# Side-chain swaps in a minibinder against a Bacteroidota cupin protein

The target is a cupin domain-containing protein from Bacteroidota.

Target sequence: MTQLFNTIKDTGFEGITVKKLAEHEAYEIVLITLEGGAKIPSHVANRDAQLVMLEGRIKFHIEDETYDLSSQQTIHFDKNITHWVEAEEDSKFVLVK

Starting binder sequence: GEEELEKAKEELKELVEKFAEIGEKFTPEEIFEEFKKVAEKLPSDERDEIIEKADELIEYLKAIKTGDPKKKIAERNVRKGLGFLMAYLTV

Predicted starting complex, target first:
Amino acid sequence: MTQLFNTIKDTGFEGITVKKLAEHEAYEIVLITLEGGAKIPSHVANRDAQLVMLEGRIKFHIEDETYDLSSQQTIHFDKNITHWVEAEEDSKFVLVK
Amino acid sequence: GEEELEKAKEELKELVEKFAEIGEKFTPEEIFEEFKKVAEKLPSDERDEIIEKADELIEYLKAIKTGDPKKKIAERNVRKGLGFLMAYLTV
């Protein structure tokens, strides 16, 4: 069934939010929003992921490197690699994993 | 191993979703104890961080349950705590 969703457009920036946009046997797509100044501390992911920036600006810290990400940029990261994230301003991105 | 870690993170996400659905059939304390047990399978730094955040969340849930004067603040902090836990386990 074809259905229009406004989830990305309508999700605000209070704290950190996580909303599943799609789930399929082979993949899932998740929306993440962060209030400016919010942080996701160091950890590892359990699946490889592609991060797609939609709005705002984050610093993506992985191993000894830091990537500044803003709208329309993407970054791939492997599972089991330590990373952490900080939002420089209200930010939205999607993970595909 | 790697399969054990992945399973533990999925179980923790399911438990966080149960925090969001807490009603008379589930107490925060019962779900939190199960959460801590599963979290023991995580690397120690991640385990300690996520347990600390879940513990803060349970205190806000207790404040709502007892009618504490800070109930409105606690409800907001519950939403923020749930979001943090899901992001920590997802990103």
């Amino acid at each position: 069934m074809t259905q229009l969703f406004n989830t990305i457009k309508d999700t605000g920036f209070e704290g950190i939010t996580v909303k599943k946009l799609a789930e399929h046997e082979a993949y899932e797509i998740v929306l993440i929003t962060l209030e400016g100044g919010a942080k996701i501390p160091s950890h590892v992911a359990n699946r490889d992921a592609q991060l797609v920036m939609l709005e705002g600006r984050i610093k993506f810290h992985i191993e000894d490197e830091t990537y500044d990400l803003s709208s329309q940029q993407t970054i791939h990261f492997d599972k089991n690699i330590t990373h952490w994230v900080e939002a420089e301003e209200d930010s939205k991105f999607v993970l595909v994993k | 191993g790697e399969e054990e870690l992945e399973k533990a993170k999925e179980e923790l996400k399911e438990l966080v979703e149960k925090f969001a659905e807490i009603g008379e059939k589930f107490t925060p304390e019962e779900i939190f104890e199960e959460f801590k047990k599963v979290a023991e399978k995580l690397p120690s730094d991640e385990r300690d961080e996520i347990i600390e955040k879940a513990d803060e969340l349970i205190e806000y849930l207790k404040a709502i349950k007892t009618g504490d004067p800070k109930k409105k603040i606690a409800e907001r902090n519950v939403r923020k705590g749930l979001g943090f836990l899901m992001a920590y386990l997802t990103v």

All structures, and all verdicts on whether a swap strengthens, weakens or preserves binding, are computed rather than measured.

## 1. M86F/V91W

Q: The binder's Met86 rests on target Val18, and its Val91 sits among target Ile32, Ile40 and Leu95. What does M86F/V91W do?

A: It is predicted to be very harmful, and the starting sequence remains the working design. The binder cannot be placed reliably, perhaps because these hydrophobic sites lack room for one or both rings.

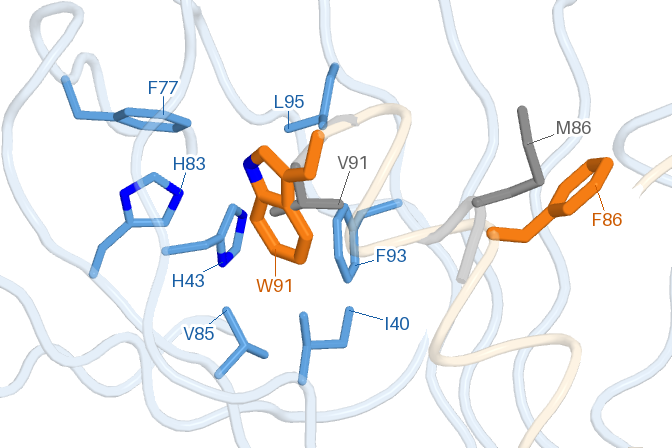
V91W and M86F near target Ile40, His83, Phe93 and Leu95, with old side chains gray, new ones orange and target residues blue. Each close-up shows one of several predicted models, with close polar atoms joined by dashes; the text follows the consensus of the predictions, so the two can differ.

## 2. E49I/K80R

Q: Binder Glu49 grazes target Pro41, while Lys80 grazes target Glu14 and Gly15. How does E49I/K80R fare?

A: Predicted binding is stronger, and this variant becomes the working design. Ile49 stays peripheral, but Arg80 forms a salt bridge with target Glu35. Arginine's longer reach may explain the gain, although neither swap is tried alone.

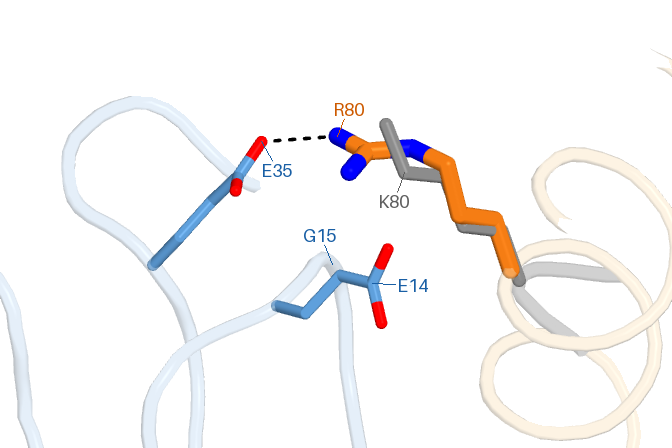
K80R beside target Glu14, Gly15 and Glu35.

## 3. E46D/Y88F

Q: Binder Glu46 lies against target His43 and hydrogen-bonds to the target's Val44 backbone. Binder Tyr88 covers target Pro41 and His43 and bonds to the Ser42 backbone. What follows from E46D/Y88F?

A: A predicted loss, so the working design stands. The shorter Asp46 misses target Val44. Phe88 keeps the ring contacts and gains a backbone bond to target His43, but loses the Ser42 bond. Either missing bond could matter.

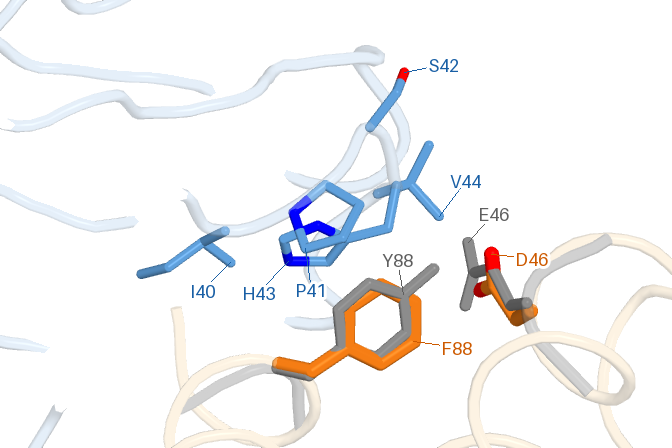
Y88F and E46D along target Pro41, Ser42, His43 and Val44.

## 4. M86D/V91A

Q: Binder Met86 meets target Val18, and Val91 nestles among target Ile32, Ile40, Phe93 and Leu95. What about M86D/V91A?

A: The variant is predicted to bind much worse and is dropped. Asp86 still meets target Val18, Ala91 only skims the pocket, and binder Ala87 loses target Ile40. An underfilled pocket and a charge against a nonpolar surface are both plausible causes.

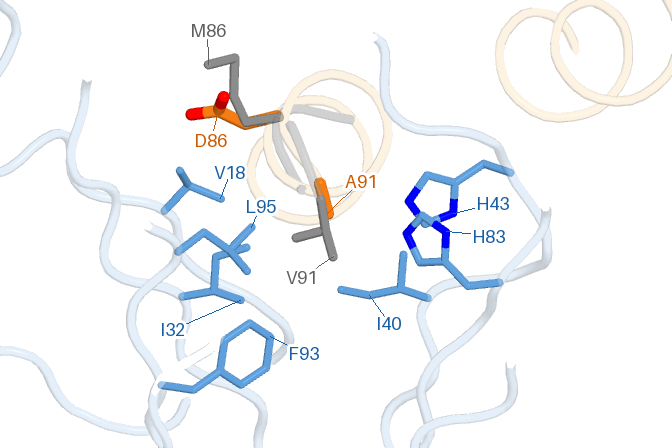
V91A and M86D with target Val18, Ile32, Ile40, Phe93 and Leu95.

## 5. E2D/R76M

Q: Binder Glu2 forms a salt bridge with target Lys79 and contacts Asn80, while binder Arg76 brushes target Glu14. Does E2D/R76M matter?

A: It is predicted to be harmless, with no clear gain, and the working design stays. Asp2 makes no lasting contact, Met76 still brushes target Glu14, and binder Arg80 settles against target Gly15. The Glu2 contacts appear dispensable.

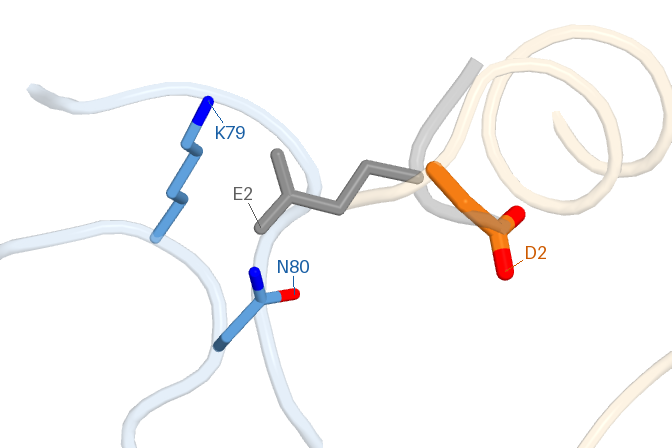
E2D near target Lys79 and Asn80.

## 6. I22R/F26K

Q: Ile22 and Phe26, in a binder loop, have no consistent contact with the target. What comes of I22R/F26K?

A: The pair is expected to enhance affinity and joins the working design. Neither new side chain engages the target, so contacts do not explain the gain. Charged residues might suit this loop better than hydrophobic ones.

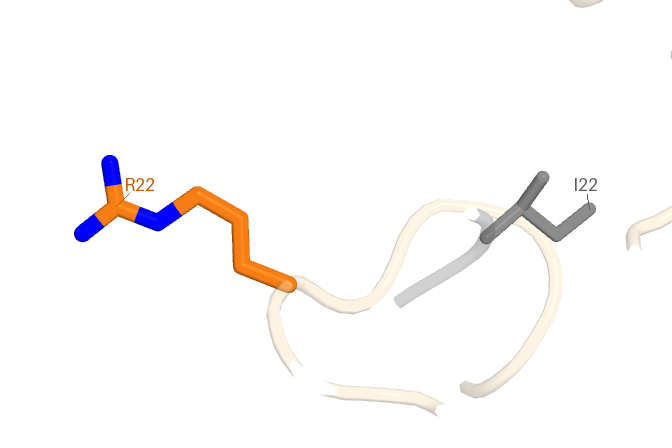
I22R, with the old binder laid onto the new pose and no target residue close enough to draw.

## 7. L57V/Y88F

Q: Leu57, in the binder's third helix, makes no regular target contact. Binder Tyr88 lies over target Pro41 and His43, bonded to the Ser42 backbone. How does L57V/Y88F compare?

A: Predicted binding is essentially unchanged, and the swaps are not kept. Val57 stays clear of the target, and Phe88 retains the ring contacts without the hydrogen bond. The hydroxyl seems optional, which points to E46D as the problem in variant 3.

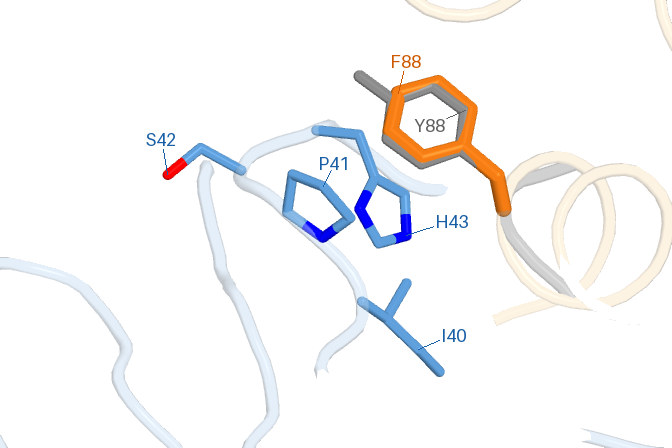
Y88F beside target Pro41, Ser42 and His43.

## 8. L5K/A87V

Q: Binder Leu5 just reaches target Asn80, and Ala87, in the fourth helix, sits against target Ile40. What happens with L5K/A87V?

A: A large predicted loss rules it out. No dependable complex emerges. Valine's branch may crowd a close fit, though Lys5 could also disturb the binder's first helix.

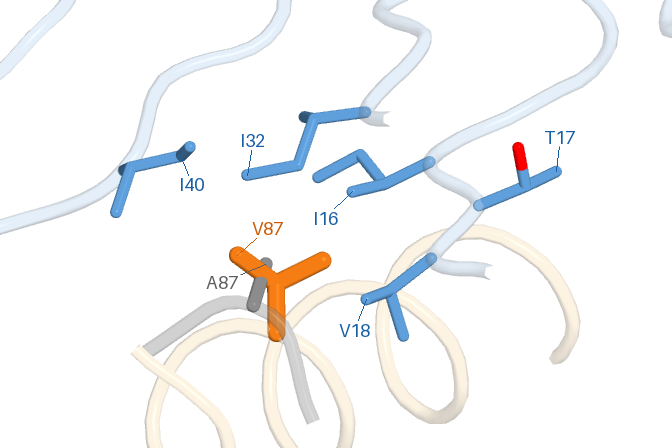
A87V among target Ile16, Val18, Ile32 and Ile40.

## 9. E46S/M86D

Q: Binder Glu46 engages target His43 and the Val44 backbone, and binder Met86 touches target Val18. What is the effect of E46S/M86D?

A: Predicted binding is far weaker, and the variant is set aside. Ser46 scarcely reaches target His43 and loses the Val44 bond, while Asp86 again puts a charge by target Val18. Both may cost something. Binder Glu2 also loses its salt bridge.

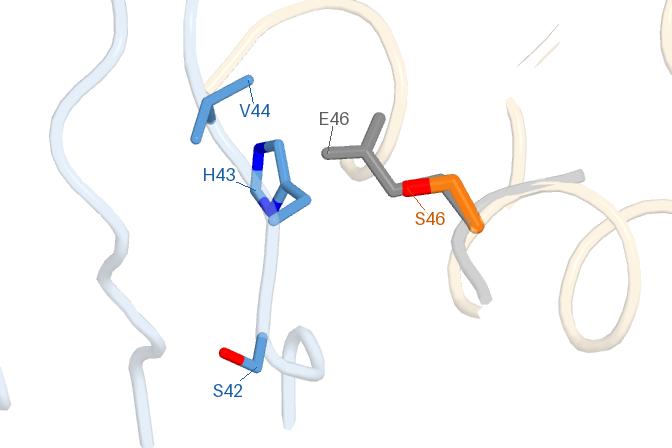
E46S near target Ser42, His43 and Val44.

## 10. E6S/A87M

Q: Binder Glu6 leans on target Asn46, and binder Ala87 on target Ile40. Where does E6S/A87M lead?

A: It is expected to reduce affinity sharply and is discarded. The binder's placement becomes uncertain. As in variant 8, a larger residue 87 may be too bulky, though Ser6 could contribute.

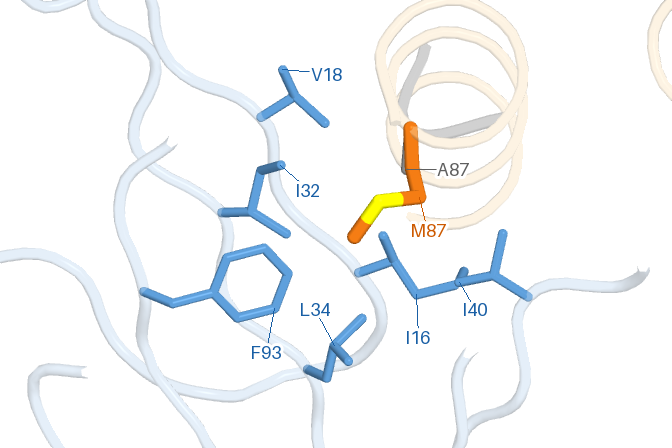
A87M amid target Ile16, Ile32, Leu34, Ile40 and Phe93.

## 11. K53F/Y88W

Q: Lys53, in the binder's third helix, has no stable target partner, while Tyr88 spans target Pro41 to His43. How does K53F/Y88W do?

A: It is predicted to bind much worse, leaving the working design in place. Phe53 finds no partner either. Trp88 keeps the old contacts and adds target Ile40, but binder Glu46 comes away from target His43. The larger ring may displace its neighbor, or Phe53 may unsettle the binder.

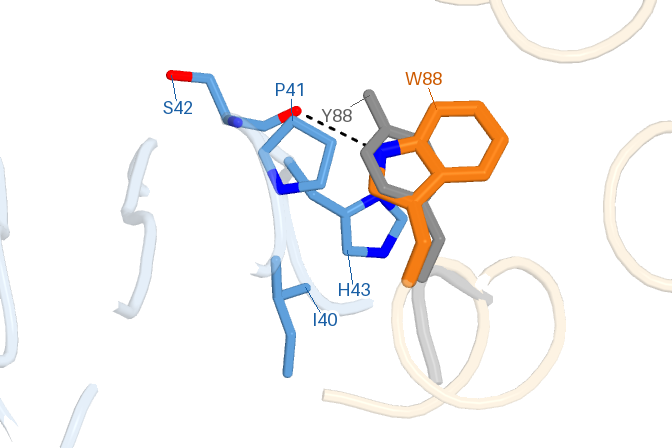
Y88W beside target Ile40, Pro41, Ser42 and His43.

## 12. K9F/F84Y

Q: Binder Lys9 bonds to the target's Val44 backbone and touches Asn46, and binder Phe84 rests on target Pro41. What does K9F/F84Y bring?

A: A steep predicted loss, and neither swap is kept. Phe9 loses its hold on the target, and Tyr84 shifts to target Ile16. Binder Glu2 and Glu6 also lose contacts, suggesting that lysine's hydrogen bond helps anchor the first helix.

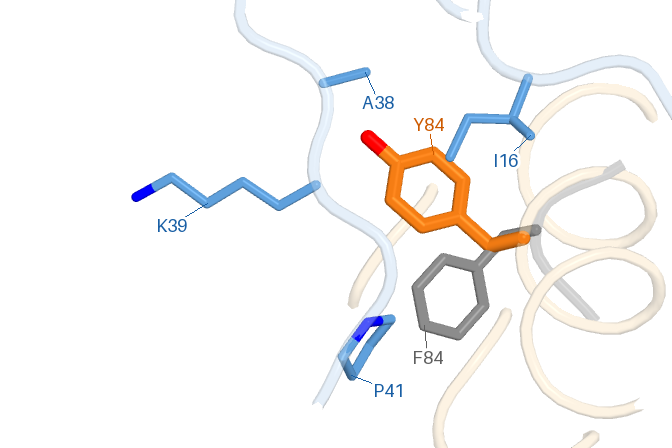
F84Y near target Ile16, Lys39 and Pro41.

## 13. R80D/A87L

Q: Binder Arg80 lies on target Gly15 and pairs with Glu35, while binder Ala87 abuts target Ile40. What results from R80D/A87L?

A: The pair is predicted to be very harmful and is rejected. Modelling yields no trustworthy arrangement. Aspartate could repel target Glu35, and leucine could overfill the space by Ile40.

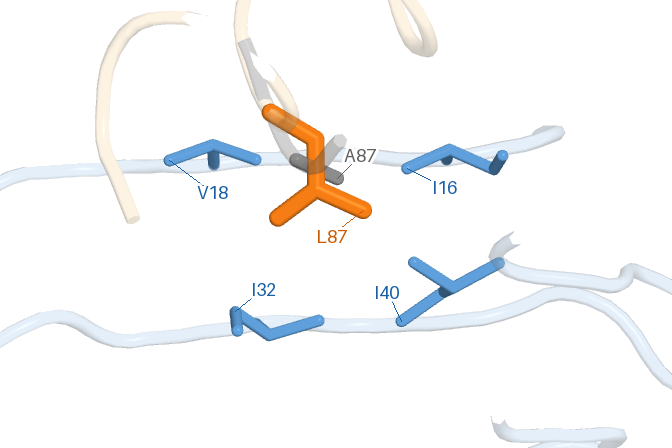
A87L among target Ile16, Val18, Ile32 and Ile40.

## 14. E46T/M86Q

Q: Binder Glu46 holds target His43 and Val44, and binder Met86 covers target Val18. How does E46T/M86Q turn out?

A: Predicted binding is much weaker, so the working design continues. Thr46 seems too short to bond to target Val44, like aspartate and serine before it. Gln86 still meets target Val18, but its polar tip may suit that surface poorly.

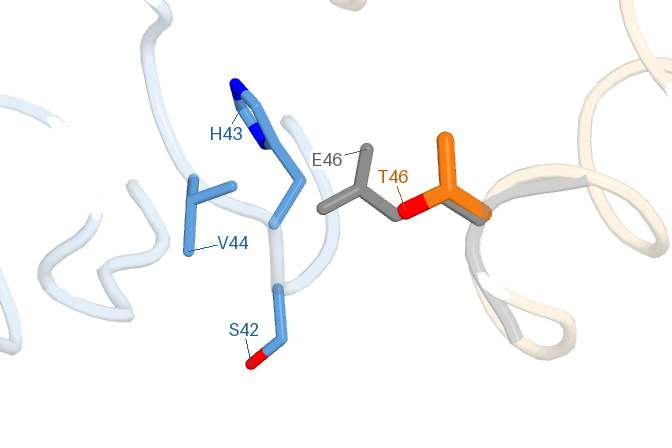
E46T near target Ser42, His43 and Val44.

## 15. R76Y/A87W

Q: Binder Arg76 lightly touches target Glu14, and binder Ala87 faces target Ile40. What does R76Y/A87W change?

A: It is expected to reduce affinity greatly and is not adopted. Tyr76 lies against target Glu14 and bonds to Glu35, and Trp87 reaches into target Ile32, Leu34, Val85 and Phe93. Yet binder Glu46 loses target His43, hinting that the added bulk shifts the binder.

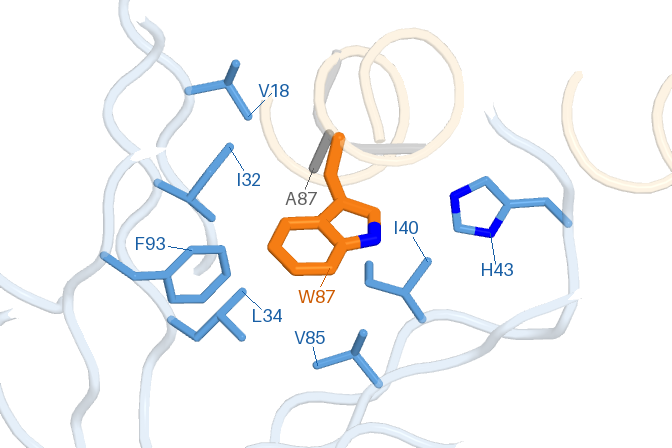
A87W among target Ile32, Leu34, Ile40, His43, Val85 and Phe93.

## 16. E2V/Y88R

Q: Binder Glu2 pairs with target Lys79 and bonds to Asn80, and binder Tyr88 covers target Pro41 and His43. What about E2V/Y88R?

A: The variant is predicted to bind far worse and goes no further. Its position on the target is unresolved. Since variant 5 tolerates losing the Glu2 contacts, replacing the aromatic ring with a flexible, charged chain is the likelier cause.

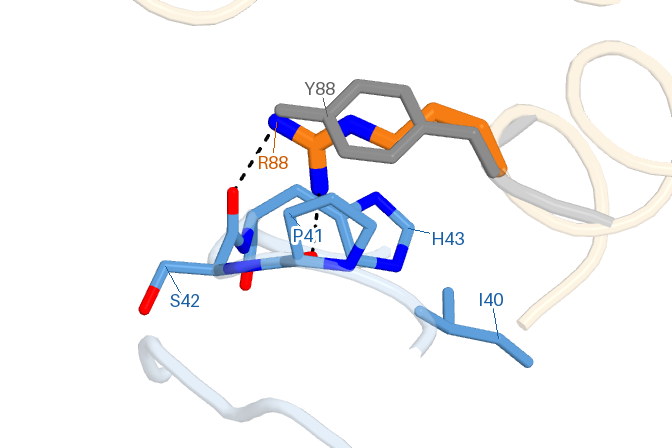
Y88R beside target Pro41, Ser42 and His43.

## 17. E46L/G83K

Q: Binder Glu46 contacts target His43 and Val44, while Gly83, in the fourth helix, skims target Ile16 and Val18. How does E46L/G83K fare?

A: It brings a large predicted loss and is dropped. No reliable binding mode appears. Leucine's side chain cannot hydrogen-bond to target Val44, and lysine may not fit where glycine sits.

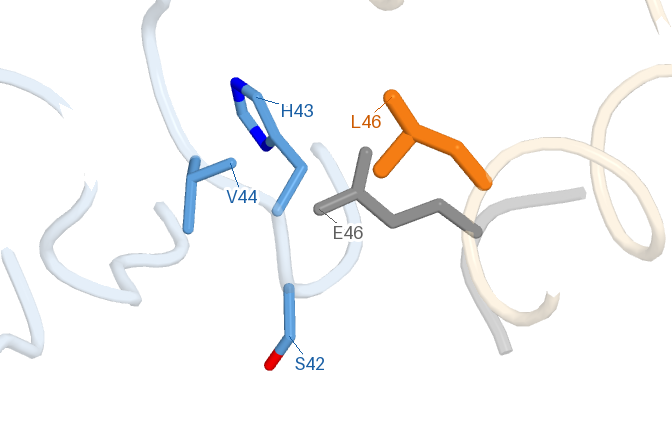
E46L near target Ser42, His43 and Val44.

## 18. E6Y/A87M

Q: Binder Glu6 touches target Asn46, and binder Ala87 touches target Ile40. What follows from E6Y/A87M?

A: Predicted binding is far weaker, and the working design holds. Tyr6 adds target Arg47, and Met87 spreads to target Ile16, Ile32, Leu34 and Phe93. Binder Val91 meanwhile loses target Ile40 and Phe93, so methionine may be competing for the same pocket.

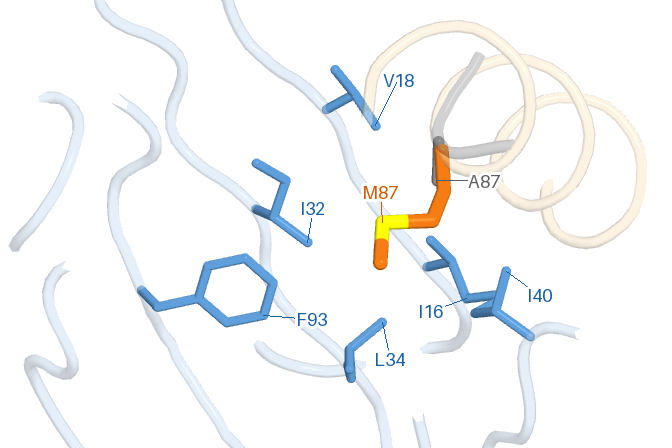
A87M with target Ile16, Ile32, Leu34, Ile40 and Phe93.

## 19. F84W/V91G

Q: Binder Phe84 meets target Pro41, and the terminal Val91 fills the target's hydrophobic pocket, its backbone bonded to target His83. What does F84W/V91G do?

A: It is predicted to be very harmful and is not kept. Trp84 still meets target Pro41, while Gly91 makes only backbone bonds, to target His43 and His83. The emptied pocket is a likely cause, though Trp84 may share the blame.

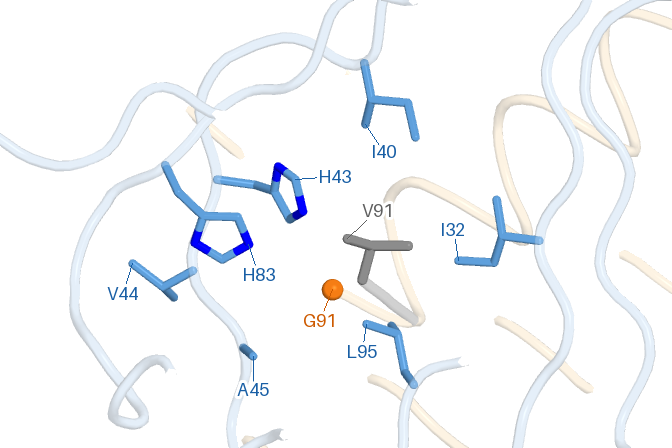
V91G near target Ile32, Ile40, His43, His83 and Leu95.

## What the predictions favor

The best design is variant 6, carrying I22R/F26K/E49I/K80R. It is predicted to bind far better than the start, with a confidently modelled interface.

Final binder sequence: GEEELEKAKEELKELVEKFAERGEKKTPEEIFEEFKKVAEKLPSDERDIIIEKADELIEYLKAIKTGDPKKKIAERNVRRGLGFLMAYLTV

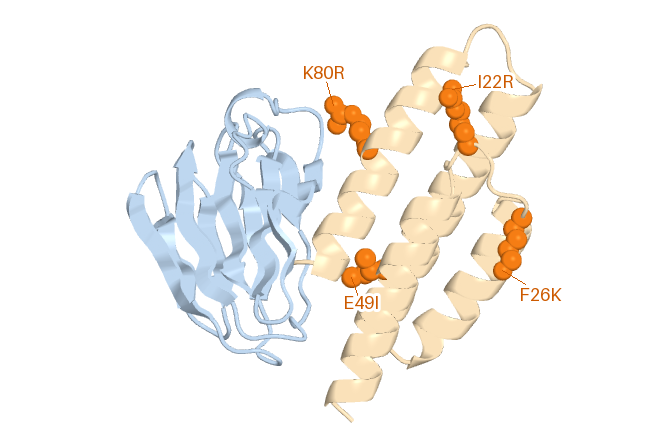
The final complex, with the target pale blue, the binder pale orange and side chains that differ from the start as orange spheres.

Because swaps come in pairs, preferences at single positions are inferences. The binder's fourth helix and C-terminus carry the hydrophobic center of the interface. The predictions favor a small Ala87 against target Ile40, a medium-sized Val91 among target Ile32, Ile40, Phe93 and Leu95, and a flexible, nonpolar Met86 on target Val18. Over target Pro41 they favor phenylalanine at binder position 84, and tyrosine or phenylalanine at 88.

Around that center, they favor long polar side chains: binder Glu46 and Lys9 to reach the target's Val44 backbone, and Arg80 to pair with target Glu35. Binder Arg79 pairs with target Glu14 and Thr90 contacts target Val30 and Lys97, but neither is varied. Binder positions 2 and 76 appear more forgiving, and charged residues are favored in the loop at 22 and 26.

The changes to avoid are enlarging binder residue 87, shrinking or greatly enlarging 91, shortening 46, making 86 polar, and putting tryptophan or arginine at 88. Extra contacts from bulky side chains repeatedly accompany weaker predicted binding, suggesting that this target rewards a close fit more than added size.